Engineer: The target is a helix-turn-helix transcriptional regulator from Streptosporangiales, with this sequence: MNASEESNSTADEAWDPDWQLVGLRLRTAREYLNFAQQYVSDATGIPRTAISEIERGARKVDSLELRKLAKLYRKPIGFFLDQDADAAEADHAALMLARTLGPLTDNDREQVLKFAEFLQSAYAARQEEDAR

The starting minibinder is: SPSPEIIRLLARALEIVRDARRRGDEELMREIRDKAEEIRRNNPHLSRSVGLFFAVVSDFLDDVFGDDGDPFDLLARVLRRR

Modelled complex:
Amino acid sequence: MNASEESNSTADEAWDPDWQLVGLRLRTAREYLNFAQQYVSDATGIPRTAISEIERGARKVDSLELRKLAKLYRKPIGFFLDQDADAAEADHAALMLARTLGPLTDNDREQVLKFAEFLQSAYAARQEEDAR
Amino acid sequence: SPSPEIIRLLARALEIVRDARRRGDEELMREIRDKAEEIRRNNPHLSRSVGLFFAVVSDFLDDVFGDDGDPFDLLARVLRRR
């Protein structure tokens, strides 16, 4: 293990990010803002090809790159890195749904409610087993 | 736009779907996938957006592969296409 892995092996290994997920979060934030990859490249100085590779998870984003992207996208860095950012990702997905969903029919609402009730029941049963 | 309550329920559903896969709870994943597929089969007149939401849930839980099968990537792709 070299020095870079030693620095990585301190606090970061407790929550080592899934770089595919980090890339998806960065891509989603860019697309939500309707930014082209070339615009982000121009604004941050990060080559467009590197942005493409980062968003696909084909390469890790470094801390300076992530700070620039987070600033441009108006998100804290932790939004992109943290496993506990699942609630923030759900909020982002909810915002995307709110912007893209058209009017819901009564049947749409009924099926969403039935699905939610199903999930709550099935998920609660799993939580009870875990608590035993 | 849909009510805040419906949007929150959809977001909660994605949280549960993601947790089920991260925990490797294959029985829960199967139940959720089968329910989402049943809803789509039985409701051909769902709006496009709601139908696509259930399709994303089902596809994510089919173990669609690699890191490219990430549920947030699928959701972003689906929402962008409309």

Analyst: Every structure and change in binding here is computed, not measured.

Engineer: Any binding benefit from changing the binder's isoleucine 7 to alanine and alanine 76 to isoleucine?

Analyst: Yes, a predicted benefit, and this variant becomes the incumbent. In helix 1, Ala7 keeps isoleucine's contacts with target Ala94 and Ala98 and adds Leu97. In helix 4, Ile76 reaches target Leu97 and Thr100, where alanine had no steady partner. Redistributing nonpolar bulk may improve the fit against this target helix, though neither replacement can take sole credit.

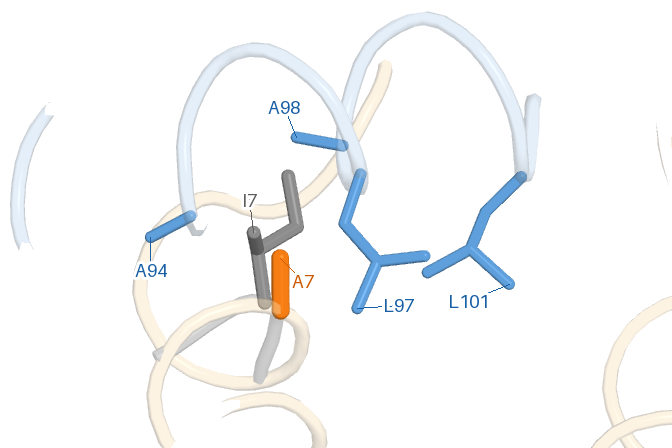
Isoleucine 7 (gray, old binder overlaid on the new pose) to alanine (orange), beside target Ala94, Leu97 and Ala98 (blue). Dashes in these pictures mark polar contacts in a single prediction; the text follows the consensus of the predictions, so the two can differ.

Engineer: How do glutamate 15 to aspartate and glutamate 31 to arginine look for binding?

Analyst: Promising: predicted binding improves, and both carry forward. Position 15 in helix 1, previously without a steady contact, now touches target Leu33 and forms a salt bridge with Arg74. Position 31 in helix 2 trades a salt bridge with target Arg126 for contact with Phe118. Binder Asp19 and Arg22 also gain hydrogen bonds to target Asn34, so a broader polar network may explain the gain.

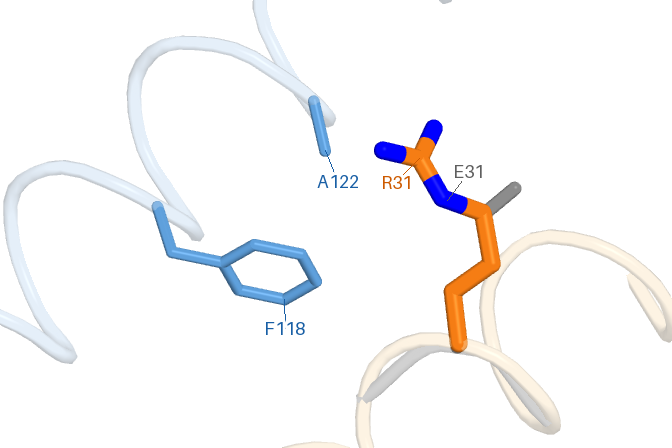
Glutamate 31 to arginine near target Phe118 and Ala122, with the old binder overlaid on the new pose.

Engineer: Up, down, or flat: binding after glycine 69 to alanine and isoleucine 76 to glutamate?

Analyst: Down, by prediction, so the incumbent stays. Loop position 69 has no steady target contact either way. Ile76 rests against target Met96, Leu97 and Thr100, whereas glutamate only grazes Met96 and Thr100. A charge probably suits that largely nonpolar patch poorly, although losing glycine's flexibility could also matter.

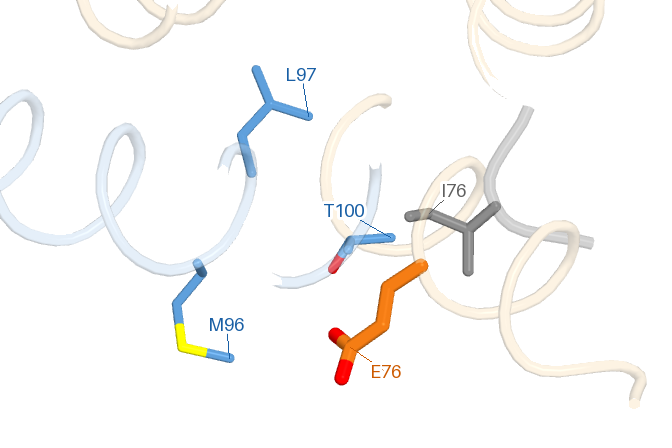
Isoleucine 76 to glutamate beside target Met96, Leu97 and Thr100.

Engineer: Is binding lower or higher after leucine 9 to arginine and aspartate 63 to glycine?

Analyst: Lower, as modelled. Arg9 retains leucine's contacts with target Leu113 and Ala116, but brings a charge to nonpolar neighbours. Loop position 63 engages the target in neither form. Elsewhere, binder Arg8 and Asp15 lose their salt bridges to target Asp91 and Arg74, which may add to the cost.

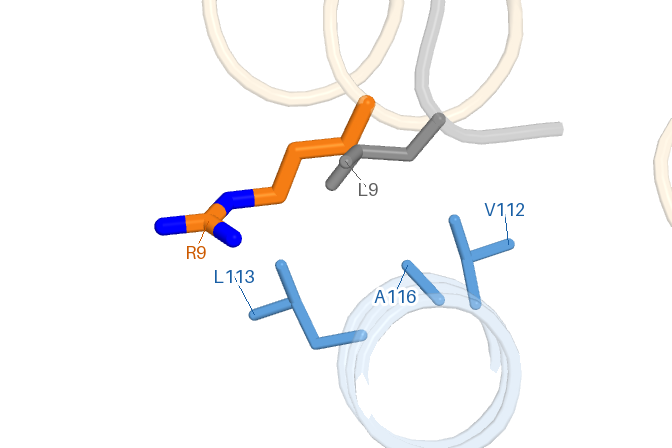
Leucine 9 to arginine beside target Val112, Leu113 and Ala116.

Engineer: Is proline 2 to glutamate, with asparagine 43 to tyrosine, an upgrade over the incumbent?

Analyst: No, it's a predicted downgrade. Both sit in loops. Glu2 exchanges proline's contact with target Ala98 for a salt bridge to Arg109. Tyr43 still touches target Gln111 but lacks asparagine's hydrogen bonds to Asn107 and Gln111. The new salt bridge seemingly fails to repay those losses.

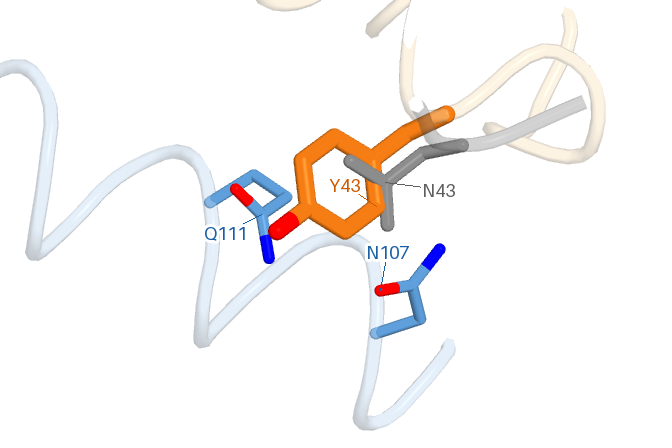
Asparagine 43 to tyrosine beside target Asn107 and Gln111.

Engineer: Rate isoleucine 6 to alanine, with aspartate 15 to leucine, as positive, negative, or null for affinity.

Analyst: Negative, the prediction says. Ile6 in helix 1 nestles against target Leu104, Arg109 and Val112, while the shorter alanine only skims Leu104 and Val112. Leu15 leaves target Leu33 and the Arg74 salt bridge and lies against Asp86. Either reduced packing or the missing charge pair could be responsible.

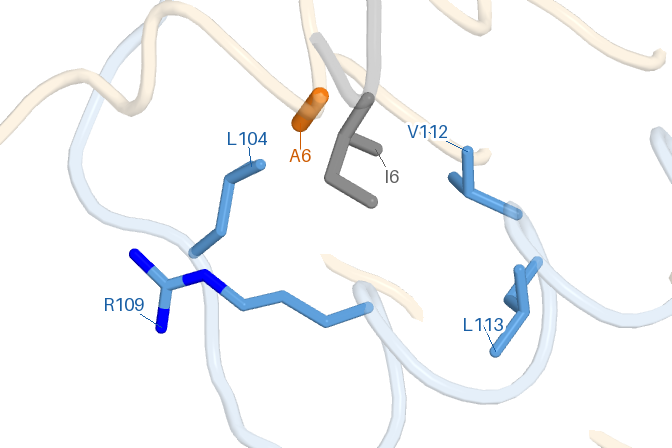
Isoleucine 6 to alanine beside target Leu104, Arg109 and Val112.

Engineer: Any binding benefit from pairing aspartate 15 to leucine with isoleucine 76 to glutamate?

Analyst: None. It's a predicted liability. The pose shifts, and Leu15 meets target Asp86 and Ala90 instead of Leu33 and Arg74. Glu76 keeps target Met96 but loses Leu97 and Thr100. This is consistent with position 15 preferring an acid and 76 a nonpolar side chain, though neither replacement is isolated.

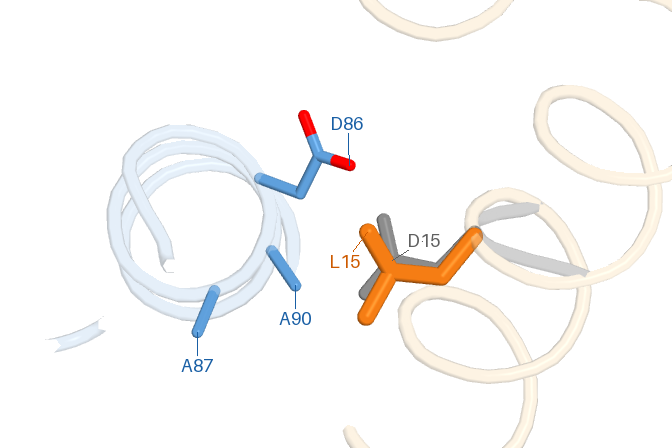
Aspartate 15 to leucine near target Asp86, Ala87 and Ala90, with the old binder overlaid on the new pose.

Engineer: How do leucine 9 to glutamate and aspartate 19 to lysine look?

Analyst: Poor; modelled binding deteriorates. Glu9 holds on to target Ala116 but loses Leu113. Further along helix 1, Lys19 gives up aspartate's hydrogen bonds to target Asn34 and Tyr123, though it still touches Tyr123 and pairs with Asp86. Binder Asp15 also loses its salt bridge, suggesting that the charge reversal unsettles the surrounding polar network.

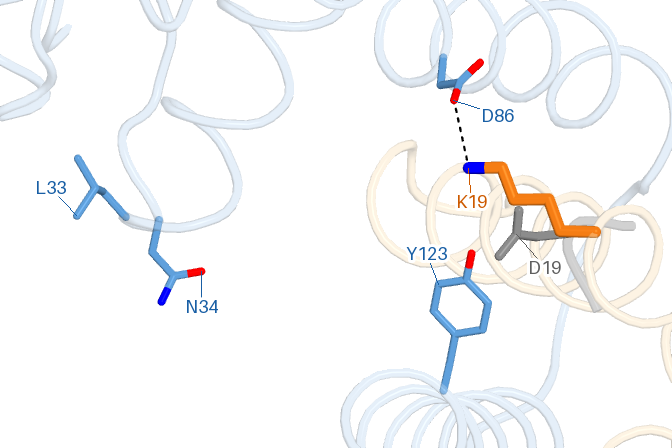
Aspartate 19 to lysine with target Asn34, Asp86 and Tyr123.

Engineer: Up, down, or flat after histidine 45 to aspartate and phenylalanine 65 to tyrosine?

Analyst: Flat, as computed, so neither is kept. Both original loop residues lack steady target contacts, as does Tyr65. Asp45 gains a hydrogen bond to target Asn107, but an exposed bond may be worth little more than the bonds to water it replaces.

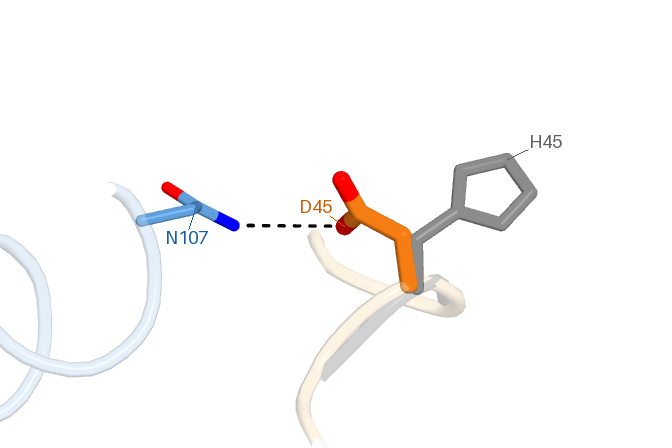
Histidine 45 to aspartate beside target Asn107.

Engineer: Is binding lower or higher after leucine 46 to tyrosine and phenylalanine 72 to leucine?

Analyst: Far lower, by prediction. Loop residue Leu46 leans on target Gln111, whereas tyrosine merely brushes Asn107 and Asp108. In helix 4, Phe72 spans target Arg74, Ala93, Met96 and Leu97, but leucine reaches only Ala93 and Leu97. Binder Ile6 and Ala7 lose contacts too, so a poorer fit appears to spread beyond the replacements.

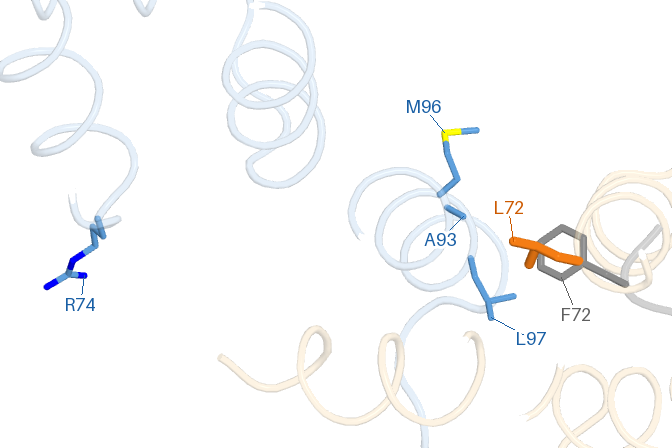
Phenylalanine 72 to leucine beside target Arg74, Ala93, Met96 and Leu97.

Engineer: Is arginine 23 to glutamine, with arginine 31 to glutamate, an upgrade?

Analyst: No, it's a predicted sideways move, and the incumbent stays. Gln23 in helix 1 loses the salt bridge to target Asp130. Glu31 makes only glancing contact with target Phe118 and Ala122, where arginine lay against Phe118. Both arginines look dispensable, which hints that Asp15 mattered more when it arrived alongside Arg31.

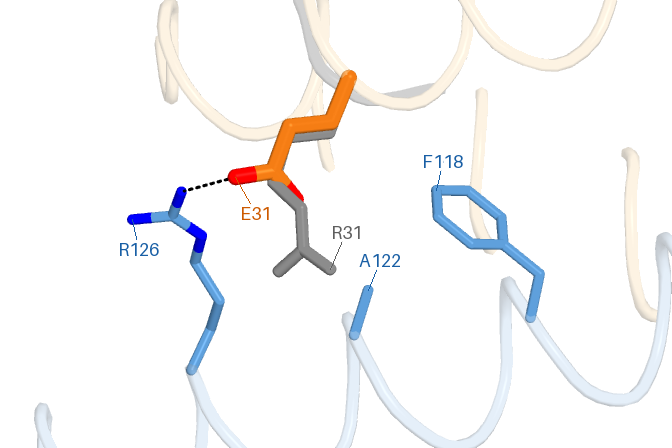
Arginine 31 to glutamate near target Phe118, Ala122 and Arg126.

Engineer: Positive, negative, or null for affinity: arginine 12 to tyrosine with arginine 23 to glutamine?

Analyst: Negative, most likely, going by the prediction. Arg12 in helix 1 lies against target Tyr32 and hydrogen-bonds to its backbone, while tyrosine finds no steady partner. Gln23 again loses target Asp130. Since that replacement was tolerated in the previous variant, losing Arg12 is the likelier cause.

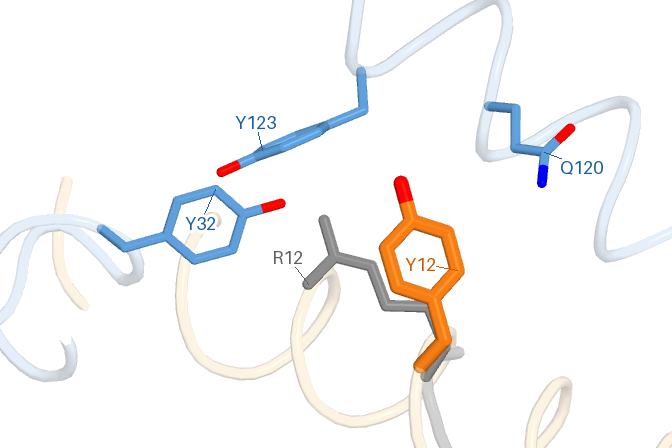
Arginine 12 to tyrosine near target Tyr32, Gln120 and Tyr123.

Engineer: Any binding benefit from arginine 18 to asparagine and serine 47 to threonine?

Analyst: No predicted benefit, no harm, and neither carries forward. Asn18 in helix 1 removes a positive charge near target Arg74 but makes no steady contact itself. Loop residue Thr47 preserves serine's backbone and side-chain hydrogen bonds to target Asp108 and adds some packing. The repulsion may be mild, and either hydroxyl seems to serve.

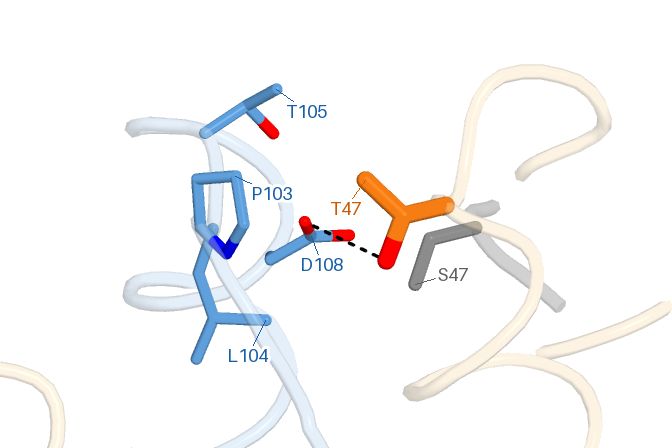
Serine 47 to threonine beside target Leu104, Thr105 and Asp108.

Engineer: How do arginine 22 to asparagine and phenylalanine 54 to arginine look?

Analyst: Very poor; predicted binding deteriorates sharply. In the incumbent, Arg22 of helix 1 hydrogen-bonds to the backbone of target Asn34 and touches Phe35 and Tyr39, while Phe54 of helix 3 meets target Phe115. The variant cannot be placed reliably, so its contacts are unknown. Shortening residue 22 or putting a charge into the aromatic cluster could each be disruptive.

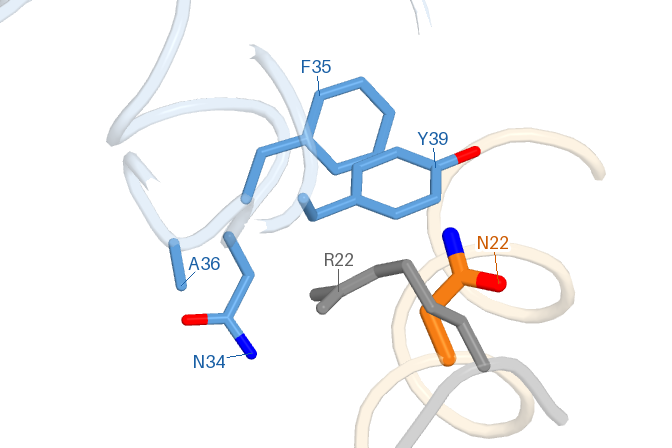
Arginine 22 to asparagine near target Asn34, Phe35 and Tyr39, with the variant overlaid on the incumbent's pose.

Engineer: Up, down, or flat after isoleucine 6 to leucine and leucine 46 to proline?

Analyst: Far down, as modelled. Leu6 keeps target Arg109 and Val112 and swaps Leu104 for Leu113. Pro46 loses target Gln111 and scarcely reaches Asp108. Binder Ala7, Leu9 and Leu10 also shed contacts. Both variants that replace Leu46 fare badly, suggesting that its fit matters, though each carries a second replacement.

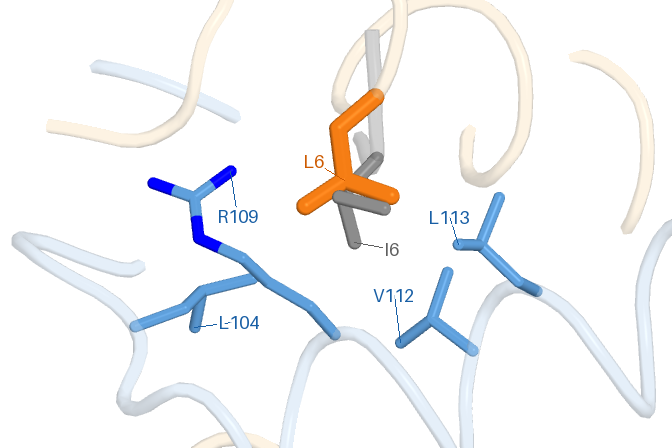
Isoleucine 6 to leucine beside target Leu104, Arg109, Val112 and Leu113.

Engineer: Is binding lower or higher after aspartate 25 to leucine and phenylalanine 53 to threonine?

Analyst: Much lower, by prediction. Loop residue Asp25 forms a salt bridge with target Arg126, and Phe53 in helix 3 sits against target Phe115. Leucine cannot supply that charge, nor threonine that broad ring. No trustworthy pose emerges for the variant, so either explanation remains an inference.

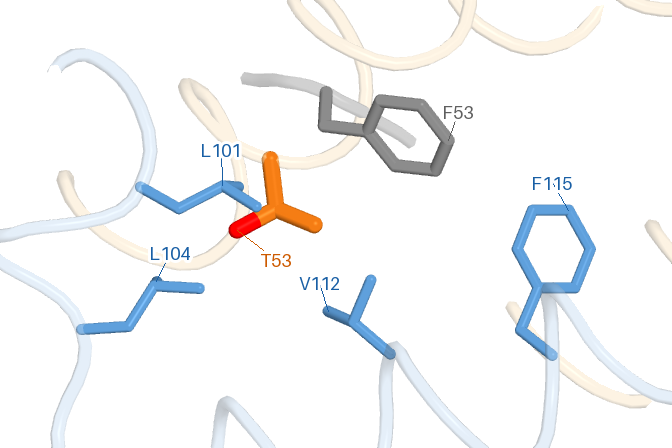
Phenylalanine 53 to threonine near target Leu101, Leu104, Val112 and Phe115.

Engineer: Which design is best overall?

Analyst: The one combining isoleucine 7 to alanine, glutamate 15 to aspartate, glutamate 31 to arginine and alanine 76 to isoleucine. It is predicted to bind far better than the start, with a confidently modelled interface.

Its sequence is: SPSPEIARLLARALDIVRDARRRGDEELMRRIRDKAEEIRRNNPHLSRSVGLFFAVVSDFLDDVFGDDGDPFDLLIRVLRRR

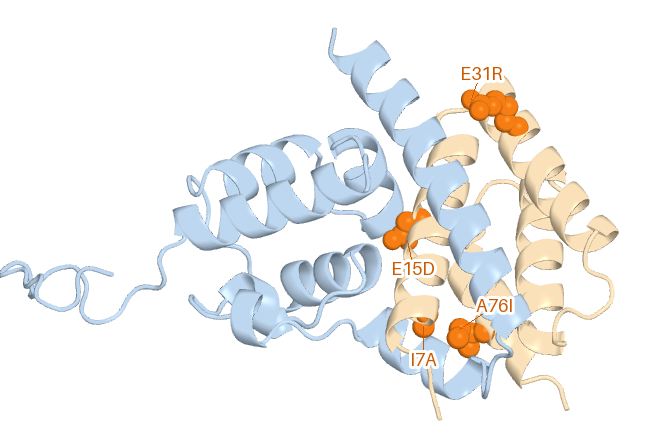
The final complex, with the target pale blue, the binder pale orange and side chains that differ from the start as orange spheres.

Engineer: What does this target want from a binder?

Analyst: The predictions favor close nonpolar packing along its helices, though paired replacements leave individual roles uncertain. Around target Leu97, that means a small residue at binder position 7, an aromatic at 72 and isoleucine at 76. Binder Ile6 and Leu9 cover target Val112 and Leu113, binder Phe53 and Phe54 meet target Phe115, and binder Leu46 fits against target Gln111.

They also favor specific polar partners: binder Asp15 for target Arg74, binder Arg12 for the backbone of target Tyr32, and binder Asp19 and Arg22 for target Asn34. An amide at binder position 43 suits target Asn107 and Gln111, and a hydroxyl at 47 suits target Asp108.

They disfavor charges at binder positions 9, 54 and 76, smaller side chains at 6, 53 and 72, replacing Leu46, and losing the acids at 15 and 19. Positions 18, 23, 31, 45 and 65 appear more tolerant, so a polar contact gained or lost does not necessarily change predicted binding.